# Mutations at the interface between a nanobody and an HxlR family regulator

The surface covered by the binder was mostly helical, with a nonpolar patch of leucine, valine and alanine side chains bordered by charged and polar groups. It belonged to a bacterial DNA-binding transcriptional regulator of the HxlR family, and the sequence used may represent a single domain. The binder was a nanobody of 122 residues. All structures and binding outcomes described here came from computation, not experiment.

Target sequence: MGDRWSLLLVAVLGQRPYRYNELHRSIEGISQRMLTRTLRGLEVDGLVRREVFPTVPPSVEYSLTPLGRTLLEPVSALADWAVRHEAEINASRSRYER

Starting nanobody: QVQLQESGGGLVQAGGSLRLSCAASGTSVHIIKSGWYRQAPGKERELVAGINIIGRTNYADSVKGRFTISRDNAKNTVYLQMNSLKPEDTAVYYCAVVVLDPSSGFRFEEYWGQGTQVTVSS

Residues are numbered sequentially along each chain, not by an antibody scheme. Initially, the nanobody's CDR1 loop reached from the target's Glu28 to Asp80, CDR2 lay against Leu72, Glu73 and Ser76, and CDR3 spanned Arg4 to Leu8 and Leu78 to Arg93. Each step mutated the best design so far and was compared with it.

## CDR1 and CDR2 near the target's Glu28 and Ser76

Step 1 introduced Thr27Ser in CDR1, and predicted binding was essentially unchanged. Serine kept threonine's hydrogen bond to the target's Glu28, suggesting that the methyl group contributed little. A new bond from the backbone of binder Ile31 to target Gln15 brought no evident benefit, and the starting design was retained.

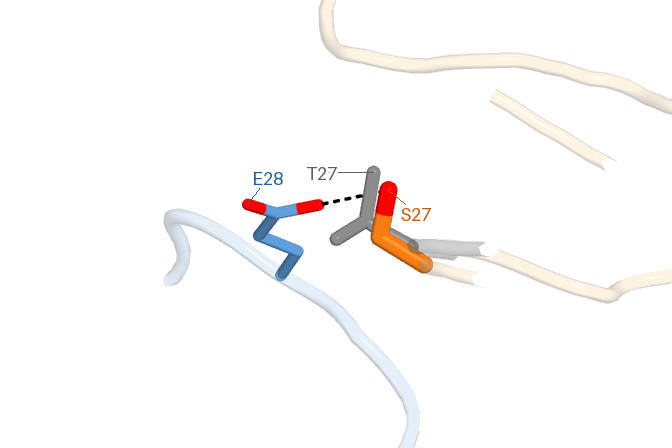
Thr27Ser beside target Glu28, with the old side chain in gray, the new one in orange and the target's residues in blue. Throughout, dashed lines are the polar contacts of just the one model drawn; the text goes by what most predictions agree on, which may be fewer bonds.

Step 2 combined Ser28His in CDR1 with Asn52Leu in CDR2, and the modelled interaction got weaker. Hydrogen bonds to the target's Glu28 backbone and Ser76 gave way to simple packing, histidine against Ser26 and leucine against Ser76. Binder Thr27 also lost its bond to Glu28. These polar losses may explain the result, although neither mutation was tested alone. Both were discarded.

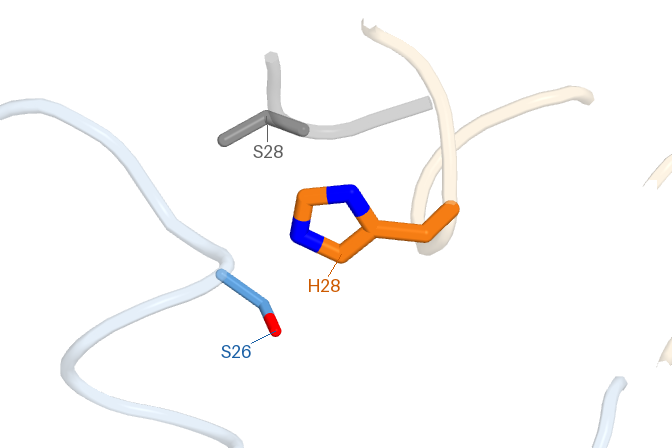
Ser28His near target Ser26, with the old binder superimposed on the new pose.

## CDR3 between the target's Arg4 and Arg93

In step 3, Phe106Glu and Phe108Tyr were made together in CDR3, and predicted affinity fell sharply. Phe106 had rested on the target's Arg4, Trp5 and Leu8, and Phe108 on Leu78, Ala79 and Ala82. The mutant could not be placed reliably on the target and was dropped. Burying a carboxylate or a hydroxyl against largely nonpolar surface is costly, and either could have been responsible.

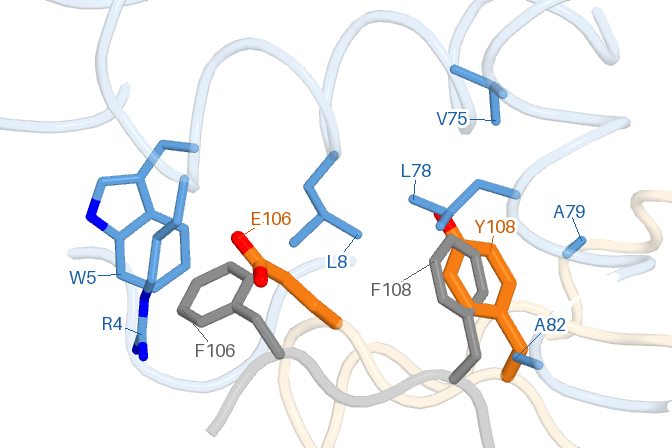
Phe106Glu and Phe108Tyr with target Arg4, Trp5, Leu8, Leu78, Ala79 and Ala82.

Gly105Tyr, the CDR3 mutation of step 4, was computed to be unfavorable. Glycine had only grazed the target's Arg4, and tyrosine made similarly faint contact with Arg93. Contacts shifted elsewhere, with binder Thr27 and Ser28 both losing their bonds to target Glu28. The large ring apparently disturbed the fit without finding a useful surface of its own, so glycine stayed.

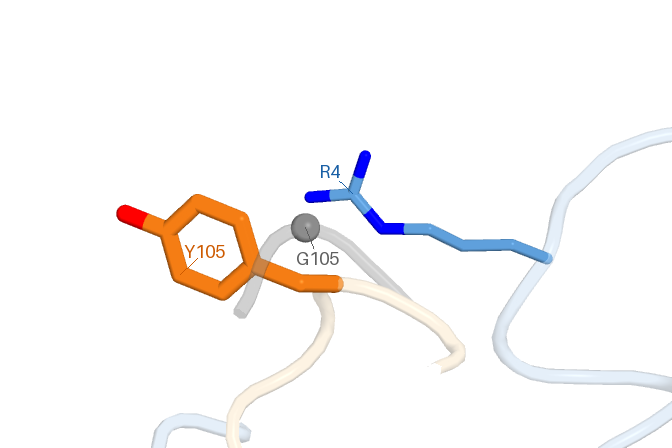
Gly105Tyr near target Arg4.

Step 5 paired Ser104Arg with Arg107Gln in CDR3, and predicted affinity rose. Arg107 had lain against the target's Arg93, close to a like charge, whereas glutamine hydrogen-bonded to the backbone of target Arg4. However, Arg104 now occupied a similar place against Arg93, where serine had made no lasting contact, so simple relief of repulsion was an unlikely explanation. The new backbone bond may have helped, as may fresh packing of binder Lys33 and Val98 on target Ala79. The contributions could not be separated, and both mutations were carried forward.

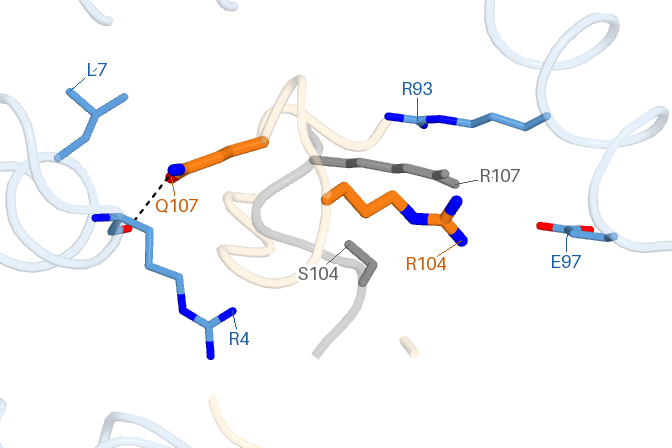
Ser104Arg and Arg107Gln with target Arg4, Leu7, Arg93 and Glu97.

With Glu109Leu in CDR3 at step 6, predicted binding was weaker. Glutamate had formed a salt bridge with the target's Arg93, while leucine found no stable partner, and binder Arg104 also left Arg93. The acid may have helped those two positive charges lie together, and it was retained.

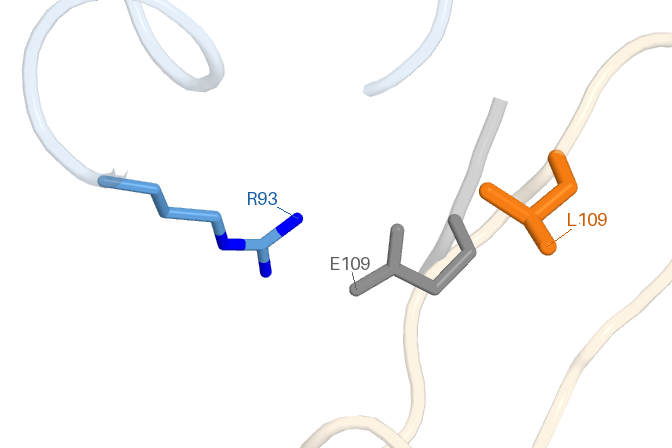
Glu109Leu near target Arg93.

Step 7 brought together Phe108Tyr and Glu109Arg, which were expected to hurt binding severely. No dependable pose emerged. The first added a hydroxyl to a ring seated on the target's Leu7, Leu78 and Ala79, and the second replaced the salt-bridge partner of Arg93 with a like charge. Both were plausible liabilities, and the pair was rejected without tyrosine's own effect being established.

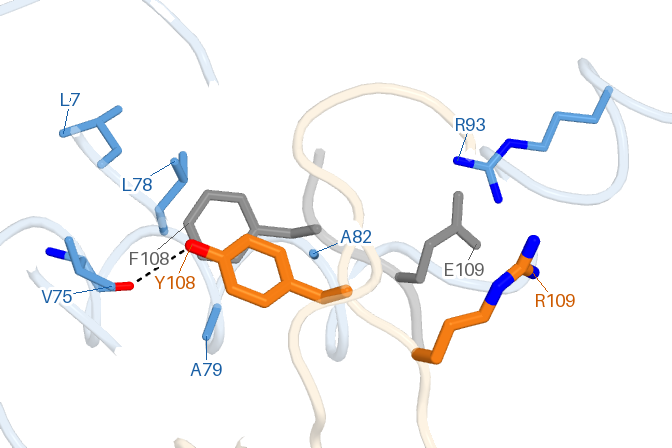
Phe108Tyr and Glu109Arg with target Leu7, Leu78, Ala79 and Arg93.

## The surface around the target's Leu7, Leu8 and Ala79

Step 8 tested Leu100Lys in CDR3, and the modelled interaction got much weaker. Leucine had nestled against the target's Leu7 and Leu8, whereas the lysine variant had no well-defined pose. Those hydrocarbon side chains could offer nothing to compensate for stripping water from a charged amine, which probably accounted for the loss. Leucine was kept.

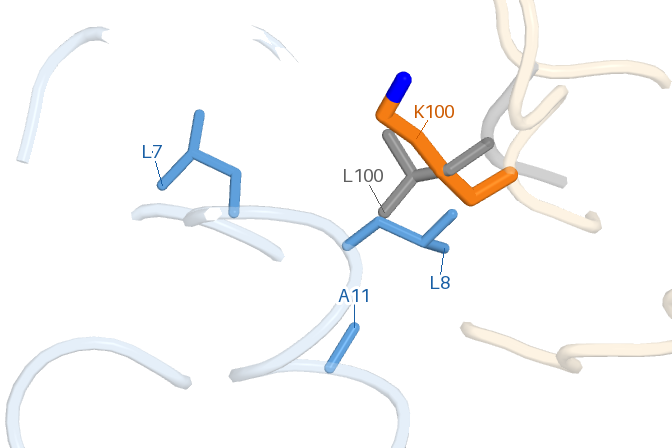
Leu100Lys with target Leu7, Leu8 and Ala11.

Phe108Asp followed in step 9, with a steep fall in predicted affinity. The complex again could not be modelled with confidence, and the mutation was set aside. Aspartate removed the broad ring that had covered the target's Leu7, Leu78 and Ala79 and put a charge in its place. This single change pointed to a need for nonpolar bulk at position 108.

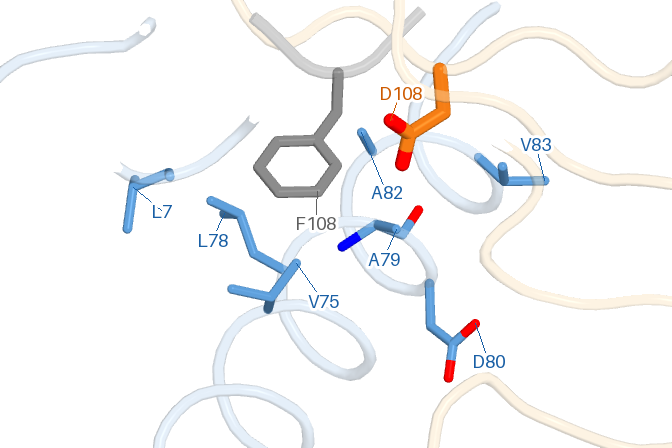
Phe108Asp with target Leu7, Val75, Leu78, Ala79 and Asp80.

In step 10, Ser28Gly in CDR1 and Pro102Leu in CDR3 were computed to be strongly unfavorable. Serine had by then been bonding to the backbone of the target's Ser26 and Glu28, but glycine only brushed Ser26. Proline had contacted target Trp5 and Leu8, while leucine lay on Arg4 and Leu8. Both mutations could also have loosened their loops, and neither was adopted.

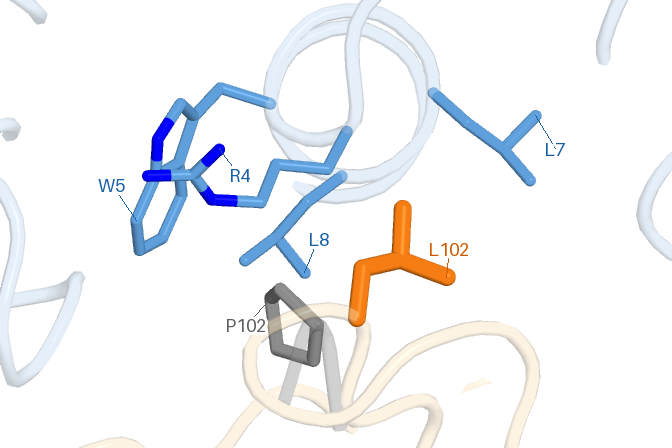
Pro102Leu with target Arg4, Trp5, Leu7 and Leu8.

Step 11 joined Ser28Tyr to Phe108Gly, and predicted binding was far weaker. Tyrosine spread over the target's Ser26, Ile27 and Glu28 but lacked serine's hydrogen bonds. Glycine gave up the ring's packing and scarcely reached target Ala79, Ala82 and Val83. The pose shifted, and binder Phe106 moved onto Leu7 and Leu78, perhaps partly filling the vacancy. Either mutation could have driven the decline, and both were discarded.

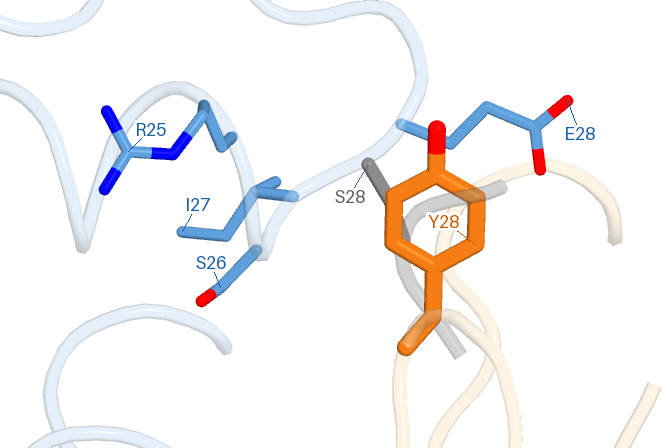
Ser28Tyr with target Arg25, Ser26, Ile27 and Glu28.

## CDR3 along the target's Ala79 to Arg93

At step 12, Glu109Asp made the modelled interaction much weaker. Aspartate preserved the charge but, shorter by a methylene, lost the salt bridge to the target's Arg93 and made no persistent contact. Binder Lys33 and Val98 also came away from target Ala79. Reach therefore seemed to matter as well as charge, though the contacts did not explain why aspartate cost more than leucine had. Glutamate remained.

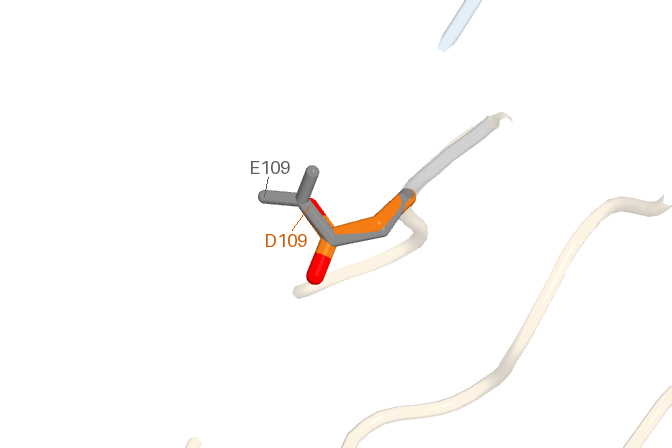
Glu109Asp, with the old binder superimposed on the new pose and no target residue near enough to draw.

Step 13 introduced Glu110Ile, which was expected to help binding. Glutamate had lain against the target's Val83 and Glu86, placing two negative charges close together. Isoleucine preserved that packing and extended it to Ala82, which binder Phe108 now touched too. Removing the repulsion while covering more nonpolar surface was the likely benefit, and this became the best design so far.

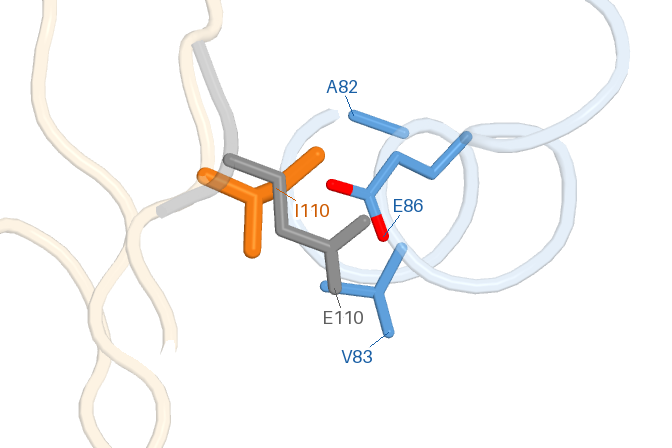
Glu110Ile with target Ala82, Val83 and Glu86.

Predicted affinity fell with Phe106Leu in step 14. By this stage the phenylalanine lay on the target's Trp81, Ala82 and Ile89, with its backbone bonded to Arg93. Leucine kept Trp81 and Ile89 but lost the other contacts, and binder Phe108 slipped off target Leu7. The larger, flat ring apparently filled the site better and was retained.

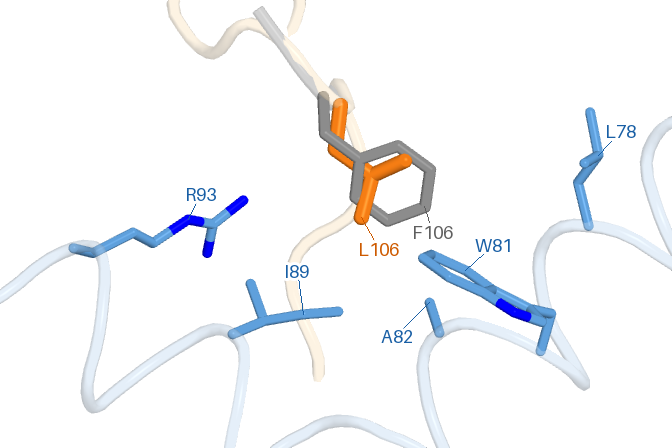
Phe106Leu with target Leu78, Trp81, Ala82, Ile89 and Arg93.

Val98Pro, made near the base of CDR3 in step 15, was expected to hurt considerably. Valine had touched the target's Ala79, and proline touched both Ala79 and Val83, so the local contacts did not explain the result. Proline restricts the backbone and lacks an amide hydrogen, which may have distorted the loop; binder Phe108 again lost target Leu7. The mutation was not kept.

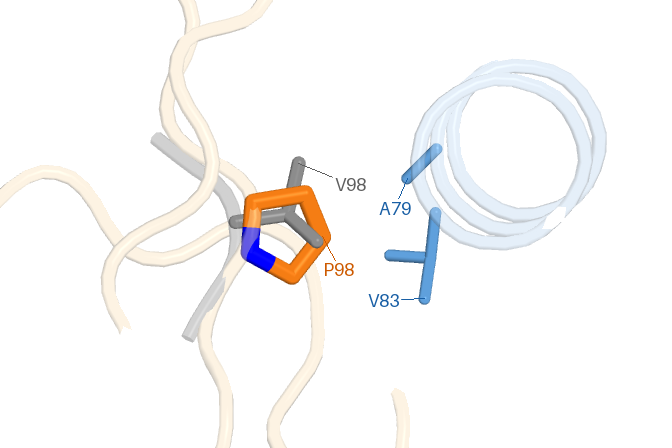
Val98Pro with target Ala79 and Val83.

## CDR1 and CDR3 around the target's Val75 to Asp80

Step 16 made Lys33Asn in CDR1, and the modelled interaction got stronger. Lysine had formed a salt bridge with the target's Asp80. Asparagine instead hydrogen-bonded to Asp80 and to both the side chain and backbone of Ser76, while packing on Ser76 and Ala79. Binder Ile32 and His30 regained target Val75 and Leu8, respectively. A short amide, able to donate and accept hydrogen bonds, seemed to fit this helix more closely than a long cation, and it was carried forward.

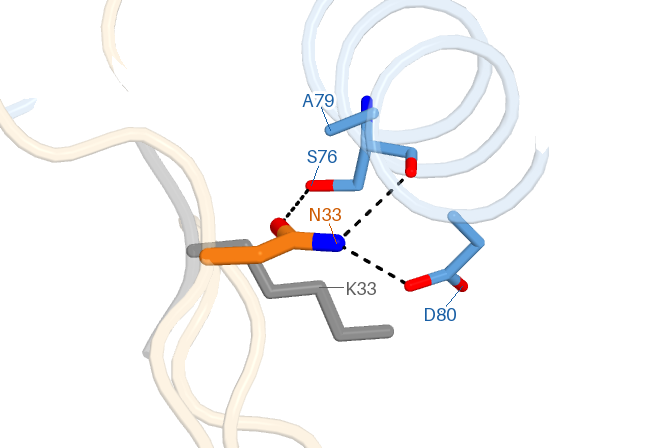
Lys33Asn with target Ser76, Ala79 and Asp80.

In step 17, the neighboring mutation Ile32Asn was computed to be unfavorable. Isoleucine had covered the target's Val75 and Ala79, but asparagine reached only Ala79 and gained no hydrogen bond. Here the amide probably lacked a polar partner to offset the lost packing, so isoleucine stayed.

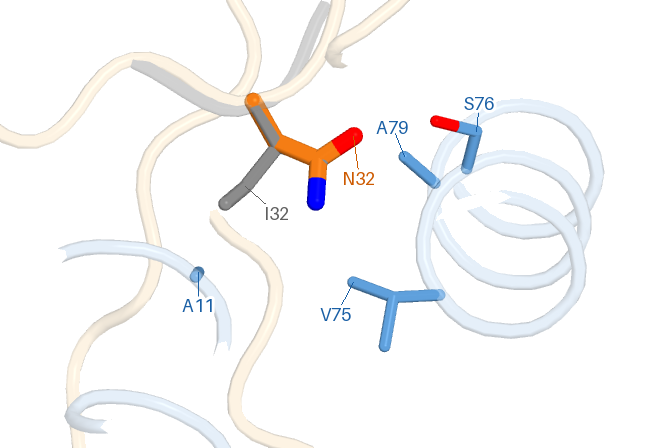
Ile32Asn with target Ala11, Val75, Ser76 and Ala79.

Step 18 tried Gln107Ile in CDR3, for which predicted binding was weaker. The hydrogen bond to the target's Arg4 backbone was exchanged for packing on Leu7, while binder Phe108 lost that same leucine. Isoleucine thus appeared to take over an existing contact at the price of a polar one, and it was rejected.

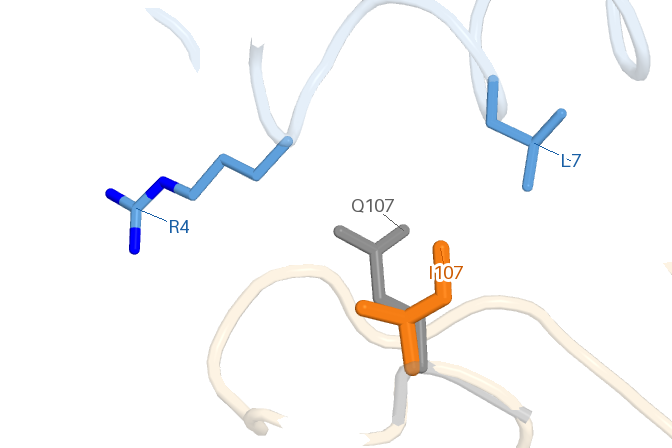
Gln107Ile with target Arg4 and Leu7.

With Phe108Leu in step 19, predicted affinity fell. Phenylalanine had spanned the target's Leu7, Val75, Leu78 and Ala79, whereas leucine touched only Leu78 and Ala82. Binder Arg104, Phe106 and Gln107 also lost their contacts with target Arg93, Ile89 and Arg4, respectively. Nonpolar character alone seemed insufficient to seat the loop, and phenylalanine was kept.

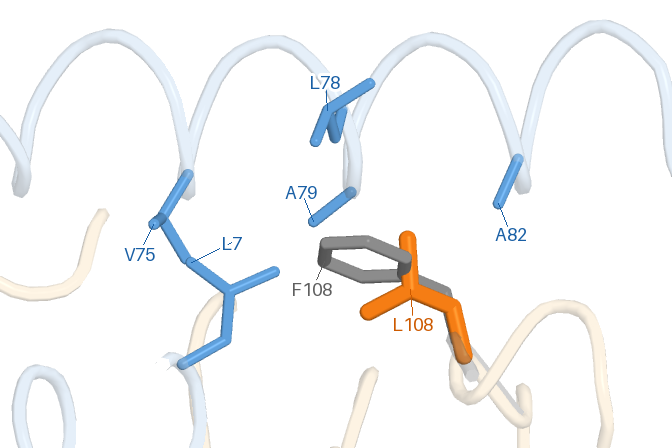
Phe108Leu with target Leu7, Val75, Leu78, Ala79 and Ala82.

## The resulting interface

The best design overall came from step 16 and carried Lys33Asn, Ser104Arg, Arg107Gln and Glu110Ile. Its interface was modelled with confidence, and its predicted binding was far stronger than that of the starting nanobody.

Final nanobody: QVQLQESGGGLVQAGGSLRLSCAASGTSVHIINSGWYRQAPGKERELVAGINIIGRTNYADSVKGRFTISRDNAKNTVYLQMNSLKPEDTAVYYCAVVVLDPSRGFQFEIYWGQGTQVTVSS

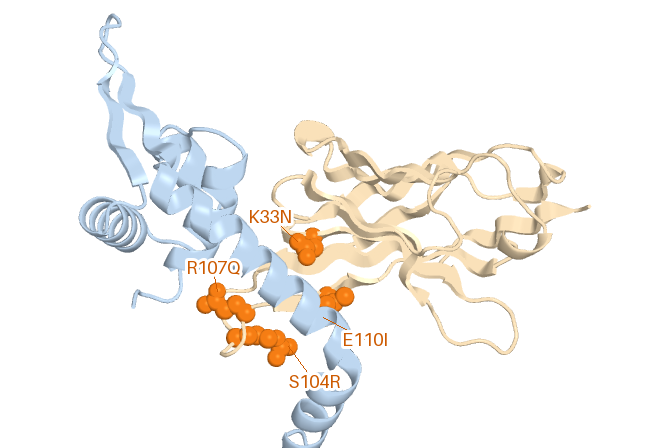
The whole final complex, with the target in pale blue, the binder in pale orange and the side chains that differ from the start as orange spheres.

For this target, the predictions favored a nonpolar center: binder Leu100 on the target's Leu7 and Leu8, Phe108 between Leu7 and Ala79, Phe106 against Trp81 and Ile89, Ile32 on Val75, and Ile110 on Ala82 and Val83. Around it, they favored polar side chains of the right length: Asn33 for target Ser76 and Asp80, Gln107 for the Arg4 backbone, and Glu109 for Arg93. Binder position 27 accepted either threonine or serine. The support for Ser28, Pro102 and Arg104 came only from paired mutations, and the CDR2 contacts with target Leu72 and Glu73 went untested.

The predictions argued against charge at binder positions 100 and 108, smaller side chains in place of either phenylalanine, an amide at 32, proline at 98 and tyrosine at 105. They also disfavored placing an acid beside the target's Glu86, or shortening or removing the glutamate that reached its Arg93.